The starting design is an 82-residue minibinder whose three helices sit against an antitermination protein from Enterobacterales. The structures are models, and every effect on binding described here is computed rather than measured.

Target sequence: MSRHVKDLLEAWGNWSMTRIGTEYKGMSTIAPIKFDDDRLWLSDEEGEIVDKAVAGLKKYDIDGYNIICLHYQHHISCRMIAKNWRKRPDYITAYMGRAESYIAGTVHTLLKATN

Starting binder: NAVDKLRRMVDRGIDMAKRNDPGADEVLADAFELADEILIAFYTKGPFDSGKEQQEFEDAVEMREAILKMQPVWKAKQAAAQ

Here is the predicted structure of the unmutated complex.
């Protein structure tokens, strides 16, 4: 994996959400405009590695895990997370940066262990 | 509860959109904001207490995705907020 961690997590969010399967009352057939969803892609092998790193973050720092999931799986802005936690947006953005660094480091370690 | 409120708002917004009611966009934008708050609350709370709670989370996810698929403006706004 030679990708920047933000791109990696965006792809992981897409990979993990595809496995959930989401449709509300056939909404895709009612929608007036079909969204062109250019998703970054991970193989199942890559997805499992990133998913393991995210699971590690959950044990290490639950708030960091929550921010990563909300932002990358559900595309909720850091500003909205900050509003609900009664924090400044910069607090959430900085927190997310530390969580991203944990993920990047853990993925690197997992990749070296498999080589 | 908040998921029931979200469901009513989404259903109303969809019905309004089908009738070409110009108010549909505002109703769906308000629903989208509520959906965000619901998902944040579910993550903050932690593990699901029951299968009913898990279903409510999944329903909220599905309704939020439906709103995004209906309005390119919200998709563009969401992308800009990232």
């Amino acid at each position: 994996m030679s990708r920047h961690v933000k791109d990696l997590l965006e792809a992981w969010g897409n990979w993990s959400m595809t496995r959930i399967g989401t449709e509300y009352k056939g909404m895709s057939t009612i929608a007036p405009i079909k969204f062109d969803d250019d998703r970054l892609w991970l193989s199942d092998e890559e997805g499992e590695i990133v998913d393991k790193a995210v699971a590690g973050l959950k044990k290490y720092d639950i708030d960091g895990y929550n921010i990563i999931c909300l932002h990358y799986q559900h595309h909720i802005s850091c500003r909205m997370i900050a509003k609900n936690w009664r924090k400044r947006p910069d607090y959430i953005t900085a927190y997310m940066g530390r969580a991203e660094s944990y993920i990047a480091g853990t993925v690197h370690t997992l990749l070296k262990a498999t080589n | 509860n908040a998921v029931d409120k979200l469901r009513r708002m989404v259903d109303r917004g969809i019905d309004m959109a089908k009738r070409n009611d110009p108010g549909a966009d505002e109703v769906l934008a308000d629903a989208f904001e509520l959906a965000d708050e619901i998902l944040i609350a579910f993550y903050t709370k932690g593990p699901f207490d029951s299968g009913k709670e898990q279903q409510e989370f999944e329903d909220a996810v599905e309704m939020r995705e439906a709103i995004l698929k209906m309005q390119p403006v919200w998709k563009a706004k969401q992308a800009a907020a990232q």

Binder helix 2 lays Leu39, Ile40 and Tyr43 across a largely nonpolar patch that includes the target's Leu70, His74, Ile76 and Met80. Helices 1 and 3 meet a target loop bearing Tyr24 and Met27, and helix 3 also reaches target His74. This design is the first current lead, the one to which mutations are applied and against which they are judged.

## Variant 1: R64T

R64T replaces Arg64 on binder helix 3, which hydrogen-bonds to the backbone of target His74. In its presence, predicted binding is greatly diminished. The model cannot place this binder reliably, so there are no new contacts to inspect. Short, beta-branched threonine may be unable to reach the same backbone. Arg64 stays.

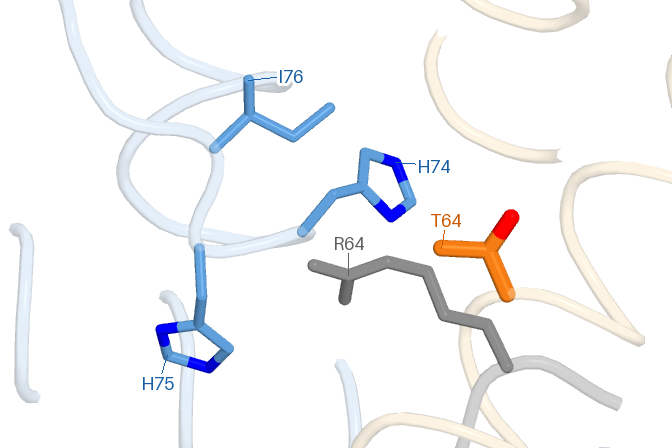
R64T near target His74, His75 and Ile76, with the old side chain gray, the new one orange and target residues blue. The close-ups each come from a single predicted structure, whose polar contacts are dashed; the text goes by what most predictions agree on, which may be fewer bonds.

## Variant 2: E62K

E62K reverses the charge of Glu62 on helix 3, which lies against target Thr22, Glu23 and Tyr24. The mutation makes predicted binding stronger. Lys62 rests on target Thr22, and binder Glu65 now meets target Thr29. Removing a negative charge beside the target's Glu23 probably relieves repulsion. This variant becomes the current lead.

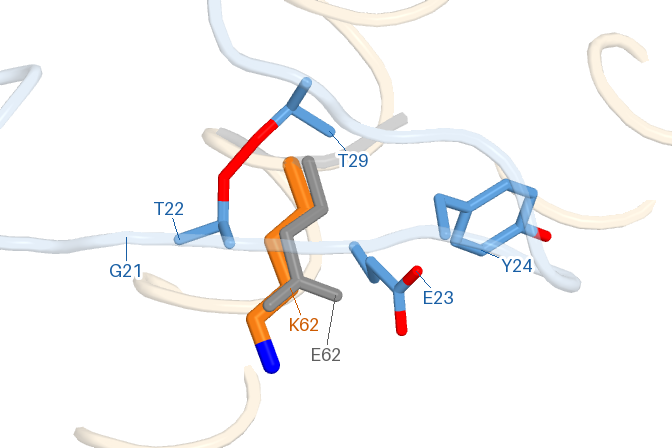
E62K beside target Thr22, Glu23, Tyr24 and Thr29.

## Variant 3: F32K and E65Q

F32K alters Phe32 on helix 2, which has no persistent target contact, while E65Q alters Glu65 on helix 3, which touches target Thr29. The computed consequence for complex formation is a gain. Lys32 still has no regular partner, and Gln65 keeps the Thr29 contact. Binder Val61 and Arg64 pick up target Ile20 and Ile76 respectively, while binder Lys69 loses a hydrogen bond to the backbone of target Ser28. Neither mutation can be credited alone, and both are carried forward.

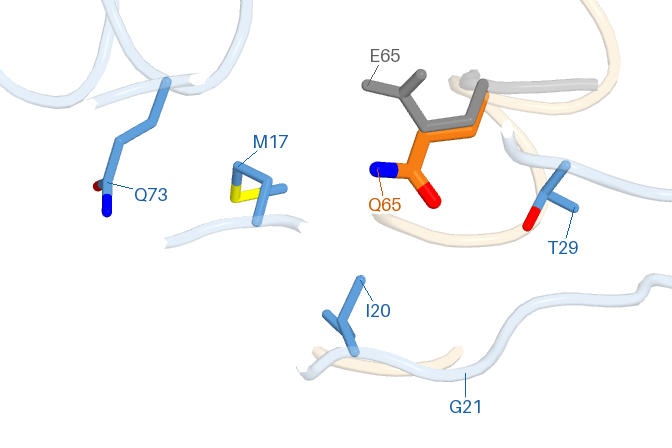
E65Q with target Met17, Ile20, Thr29 and Gln73.

## Variant 4: V61L

V61L enlarges Val61 on helix 3, which contacts target Ile20 and His74. Judged against the current lead, the predicted effect is a reduction in binding. Leu61 keeps Ile20 but loses His74. Binder Arg64 now leans on target His74 and gives up a hydrogen bond to the backbone of target His75. The site seems to suit the more compact valine, which is retained.

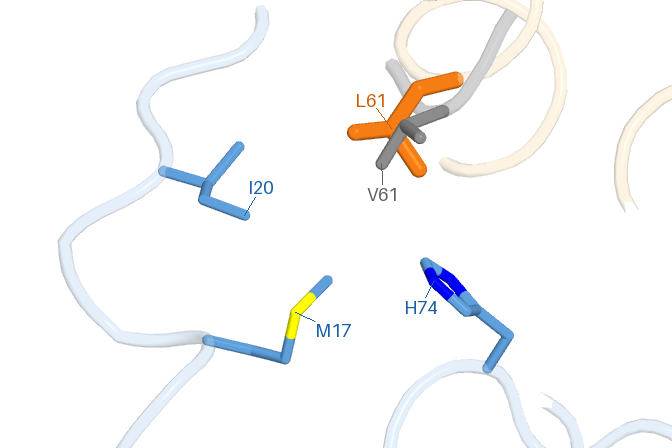
V61L among target Met17, Ile20 and His74.

## Variant 5: Y43W

Y43W replaces Tyr43 on helix 2. The tyrosine nestles against target Asn66, Cys69, Leu70 and His74, hydrogen-bonding to His74 and, through its own backbone, to Asn66. Modelled binding by this variant trails far behind that of the current lead. Trp43 keeps those neighbours, bonds to Asn66 and adds target Tyr65, but lacks the bond to His74. Binder Thr44 also loses its hydrogen bond to target Trp85. More ring surface apparently cannot make up for well-placed polar contacts, and Tyr43 stays.

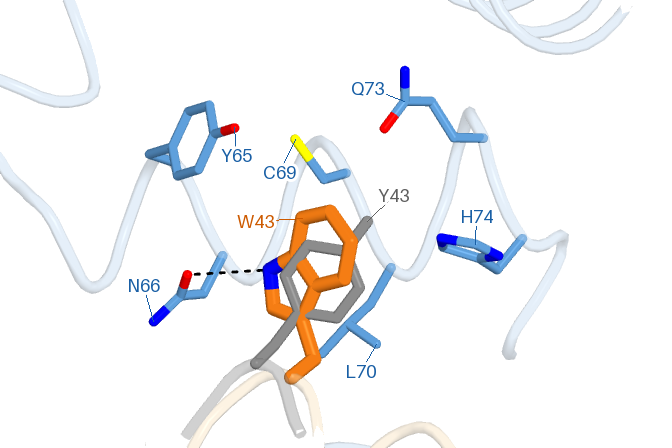
Y43W against target Tyr65, Asn66, Cys69, Leu70 and His74.

## Variant 6: Y43H and Q65N

Here Y43H changes the same tyrosine, and Q65N shortens binder Gln65, which touches target Thr29. As modelled, the pair appears to impair binding severely. His43 reaches only target Cys69 and Leu70, while Asn65 turns to target Thr22 and bonds to the backbone of Gly21. Losing the tyrosine's hydrogen bonds is a plausible cause, though the two mutations cannot be separated. Neither is kept.

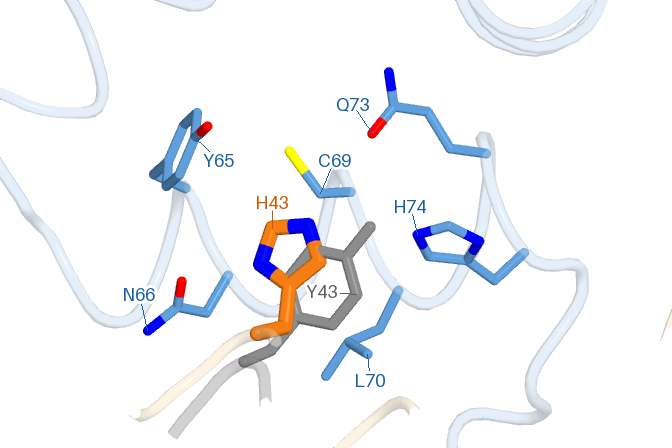
Y43H with target Asn66, Cys69, Leu70 and His74.

## Variant 7: Y43I

Y43I removes both the ring and the hydroxyl that binder Tyr43 presents to the patch around target His74. With isoleucine present, predicted binding is diminished. Ile43 touches target Asn66, Leu70 and His74, but misses Cys69 and makes neither hydrogen bond. Binder Leu39 and Arg64 also lose target Ile76. Nonpolar packing alone seems insufficient here, and the current lead stands.

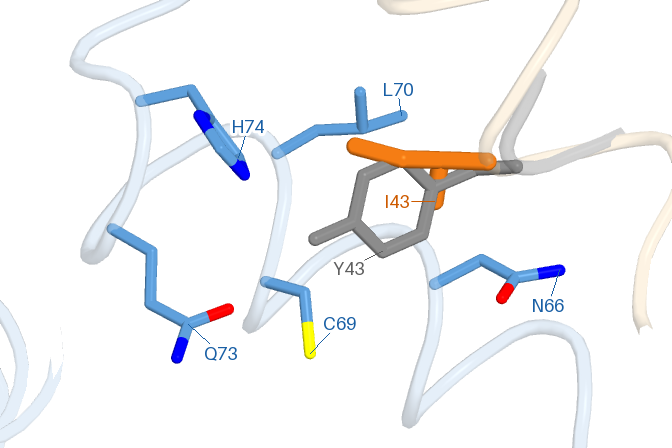
Y43I beside target Asn66, Cys69, Leu70 and His74.

## Variant 8: A17V

A17V enlarges Ala17 on binder helix 1, which makes no consistent contact with the target. The mutation is predicted to strengthen binding. Val17 reaches Ile30 in the target loop. Binder Lys18 also meets Ile30 and bonds to target Thr29, and binder Ile14 gains target Gly26, although the salt bridge from binder Asp11 to target Lys25 is lost. A little more nonpolar bulk probably helps the loop settle along helix 1. This variant becomes the current lead.

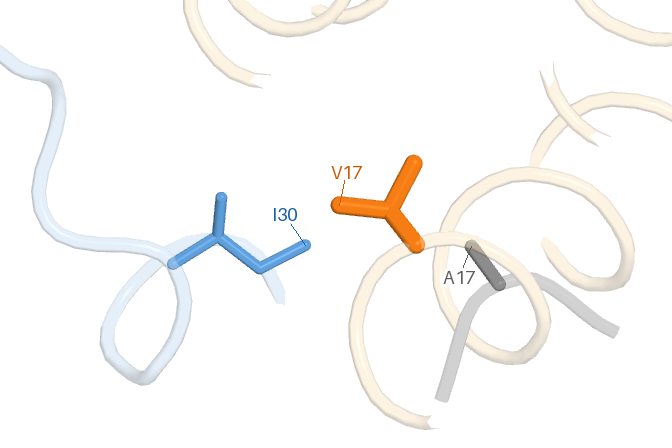
A17V next to target Ile30.

## Variant 9: K62Q and M63R

K62Q and M63R change neighbours on helix 3, where Lys62 only grazes target Thr22 and Tyr24, and Met63 rests on Tyr24. For complex formation, the predicted result is a loss. The binder shifts position, with Gln62 bonding to the backbone of target Gly26 and Arg63 finding no lasting partner. Binder Val10, Asp11 and Ile14 all lose target Tyr24, which meets binder Glu58 instead. A charge in place of methionine may disrupt the seat for this ring, though the pair does not isolate that effect. Both are dropped.

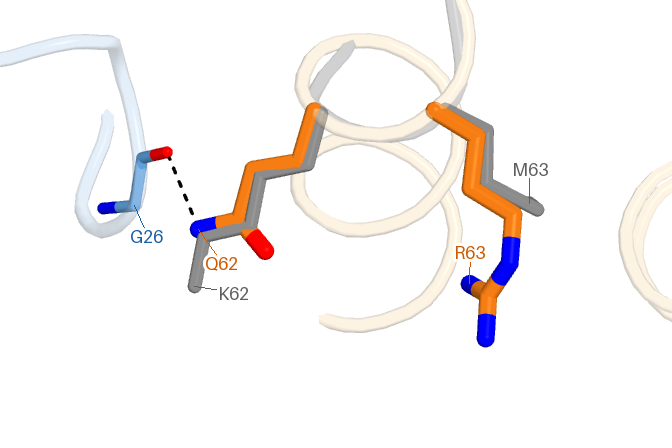
K62Q and M63R with target Gly26, the old binder overlaid on the new pose.

## Variant 10: K62E

K62E returns glutamate to binder position 62, where lysine lightly brushes target Thr22 and Tyr24. Relative to the current lead, the effect is a large reduction in computed binding. Glu62 lies on target Tyr24, and contacts rearrange elsewhere: among the losses are binder Lys18's bond to target Thr29 and binder Glu33's salt bridge to target Lys83. As in variant 2, an acid near target Glu23 seems unfavorable. Lys62 stays.

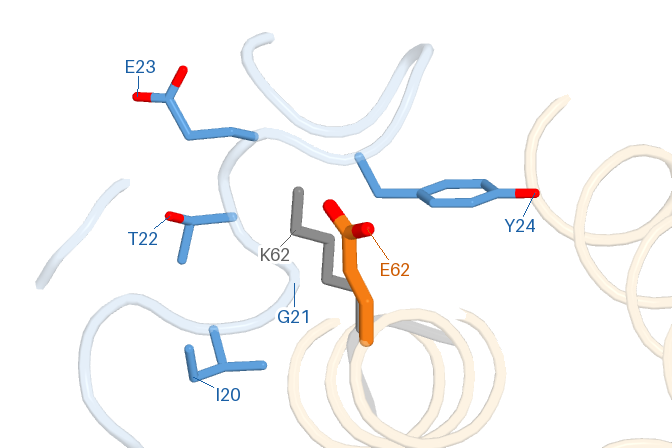
K62E alongside target Thr22, Glu23 and Tyr24.

## Variant 11: E33K

E33K reverses the charge of Glu33 on helix 2, the salt-bridge partner of target Lys83. This variant's predicted binding falls far short of the current lead's. Lys33 puts a positive charge close to Lys83, and helix 1 loses contacts with target Gly26, Thr29 and Ile30, although binder Asp11 regains target Lys25. Repulsion between the lysines is the likely cause, and the mutation is dropped.

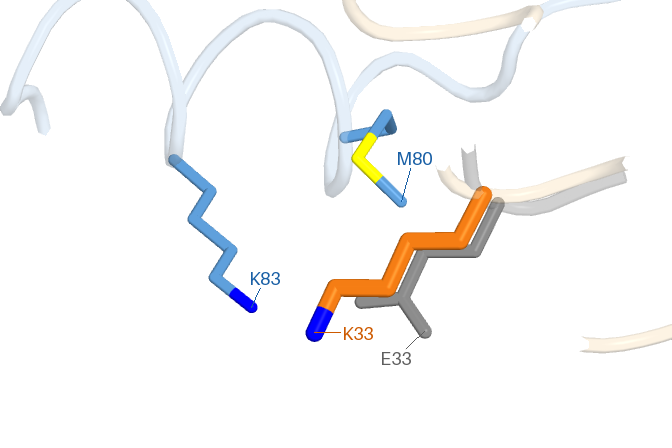
E33K near target Met80 and Lys83.

## Variant 12: E37H

E37H replaces Glu37 on helix 2, which makes only glancing contact with target Asn84. In the model, it appears to leave binding essentially unaffected. His37 hydrogen-bonds to Asn84, while binder Ile14 loses target Gly26. A bond at the rim of an interface may add little, since water competes for the same groups. Glu37 is retained.

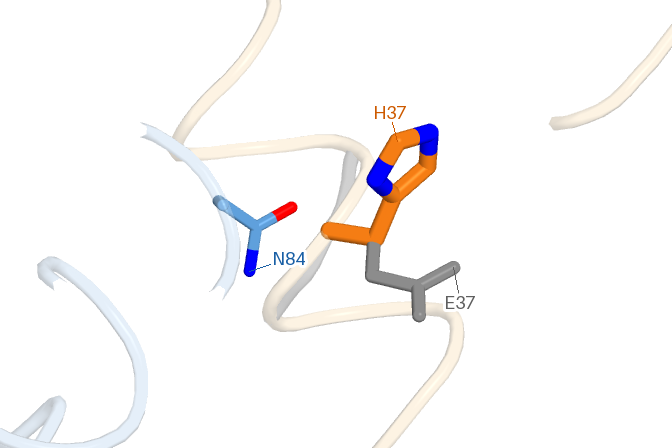
E37H beside target Asn84.

## Variant 13: D36L

D36L puts leucine in place of Asp36 on helix 2, which lies against target Ile76 and Met80. With this mutation, predicted binding is sharply diminished. Leu36 touches the same pair, but binder Leu39 loses Ile76, binder Ile40 loses Met80, and the salt bridge to target Lys83 breaks. Although leucine matches the nonpolar surroundings, its bulk may displace neighbours that already fit. Asp36 stays.

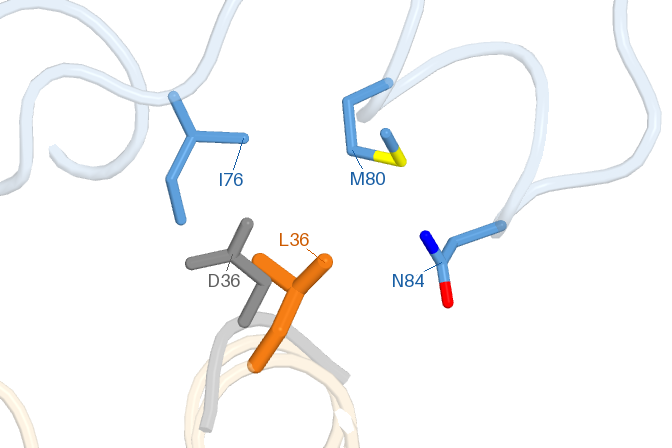
D36L with target Ile76, Met80 and Asn84.

## Variant 14: M70L

M70L replaces Met70 on helix 3, which contacts target Met27 and Ile30. The mutation makes predicted binding no appreciably different. Leu70 keeps Met27, but both it and binder Val17 lose Ile30. The contacts do not explain why these losses cost so little, though nonpolar cover for Met27 may be enough. Met70 is retained.

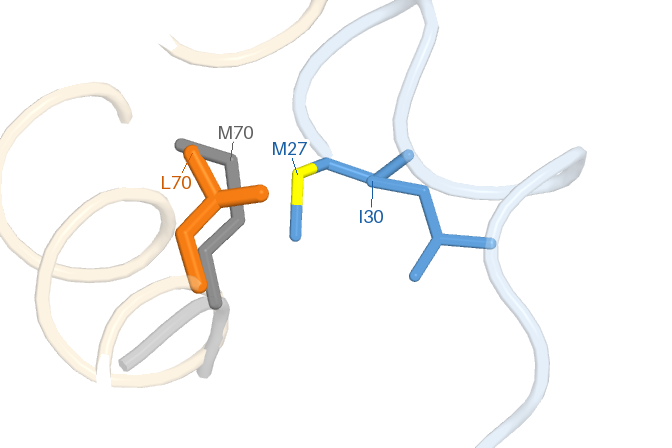
M70L near target Met27 and Ile30.

## Variant 15: R64N

R64N shortens binder Arg64, which in the current lead bonds to the backbone of target His74 and His75 and touches Ile76. The modelled consequence is a gain in binding. Asn64 keeps the His74 bond, and binder Lys32 now bonds to the backbone of both histidines. Binder Val61 gains target Met17, while the salt bridge to target Lys83 is lost. Asparagine's amide may supply a bond that threonine cannot, while leaving room for Lys32. This variant becomes the current lead.

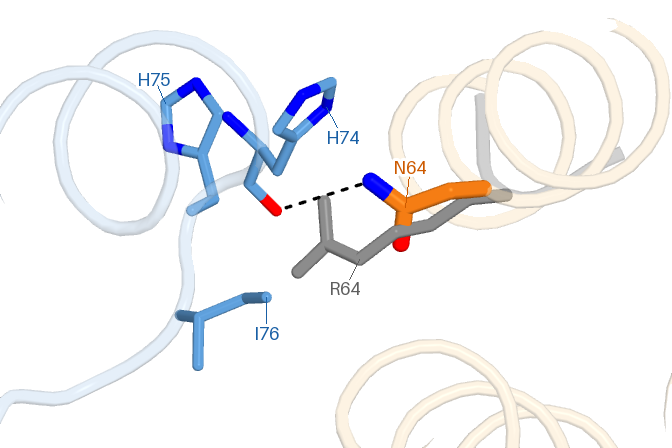
R64N beside target His74, His75 and Ile76.

## Variant 16: E33Q and K69Q

E33Q neutralizes binder Glu33, now only skimming target Met80 and Lys83. K69Q neutralizes Lys69 on helix 3, which bonds to the backbone of target Ile20 and touches Gly21 and Thr22. Against the current lead, their predicted effect is about neutral. Gln33 skims Met80, while Gln69 bonds to the backbone of target Thr18 and touches target Gly21 and Ile33. One backbone bond seems to substitute for another, and no salt bridge remains to be lost, though opposing effects could also cancel. Neither is carried forward.

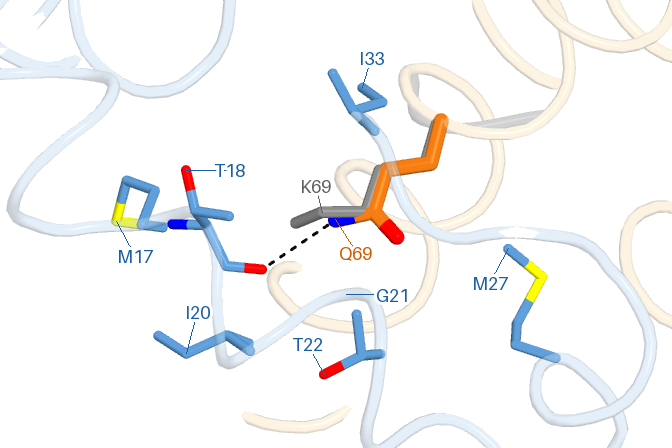
K69Q among target Thr18, Ile20, Gly21, Thr22 and Ile33.

## Variant 17: K62Q and A76M

K62Q and A76M both lie on helix 3, where Lys62 now contacts target Ile20 and Tyr24, and Ala76 meets target Ile33. Computed binding by this variant resembles that of the current lead. Gln62 keeps Tyr24 and bonds to the backbone of target Thr22, and Met76 stays on Ile33, with other loop contacts traded nearby. Unless the mutations offset each other, avoiding an acid at position 62 may matter more than having a positive charge. Neither is kept.

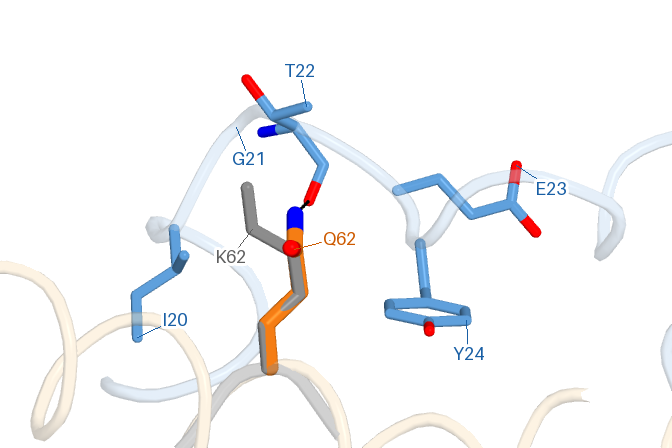
K62Q with target Ile20, Thr22, Glu23 and Tyr24.

## What the target asks of a binder

The best design overall is variant 15, which carries A17V, F32K, E62K, R64N and E65Q. Its interface is modelled with confidence, and its predicted binding is far better than that of the starting design.

Final binder: NAVDKLRRMVDRGIDMVKRNDPGADEVLADAKELADEILIAFYTKGPFDSGKEQQEFEDAVKMNQAILKMQPVWKAKQAAAQ

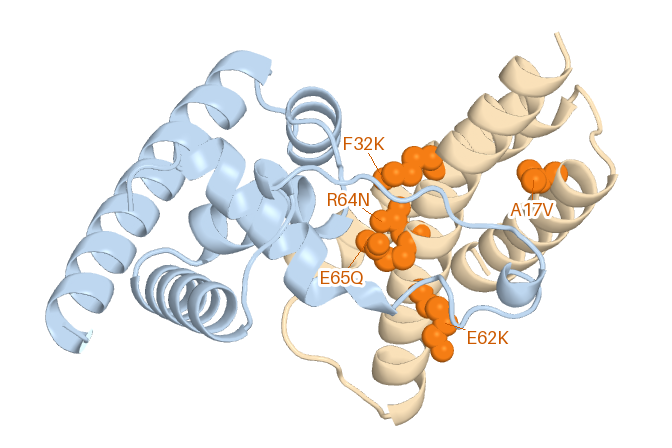
The whole final complex, with the target pale blue, the binder pale orange and side chains that differ from the start as orange spheres.

On helix 2, the predictions favor nonpolar Leu39 and Ile40 over the patch around target Leu70, Ile76 and Met80, flanked by compact Asp36 and by Tyr43. Tyrosine combines packing with a hydrogen bond to target His74, which none of its tested replacements reproduces. The backbone of target His74 and His75 is best served by hydrogen-bond donors, here binder Asn64 and Lys32, with valine close by at position 61.

Along the target loop, the favored design seats Tyr24 among binder Val10, Asp11, Ile14 and Met63. The models prefer valine to alanine at binder position 17, facing target Ile30, and accept methionine or leucine at 70, facing target Met27. At 62 they favor lysine, with glutamine possibly tolerated.

The predictions argue against like charges across the interface, whether glutamate at binder position 62 near target Glu23 or lysine at 33 near target Lys83. They also disfavor leucine at 36 or 61, threonine at 64 and, less certainly, arginine at 63. Extra bulk seems useful where it reaches an uncovered surface, and is best avoided where it would disturb neighbours that already fit.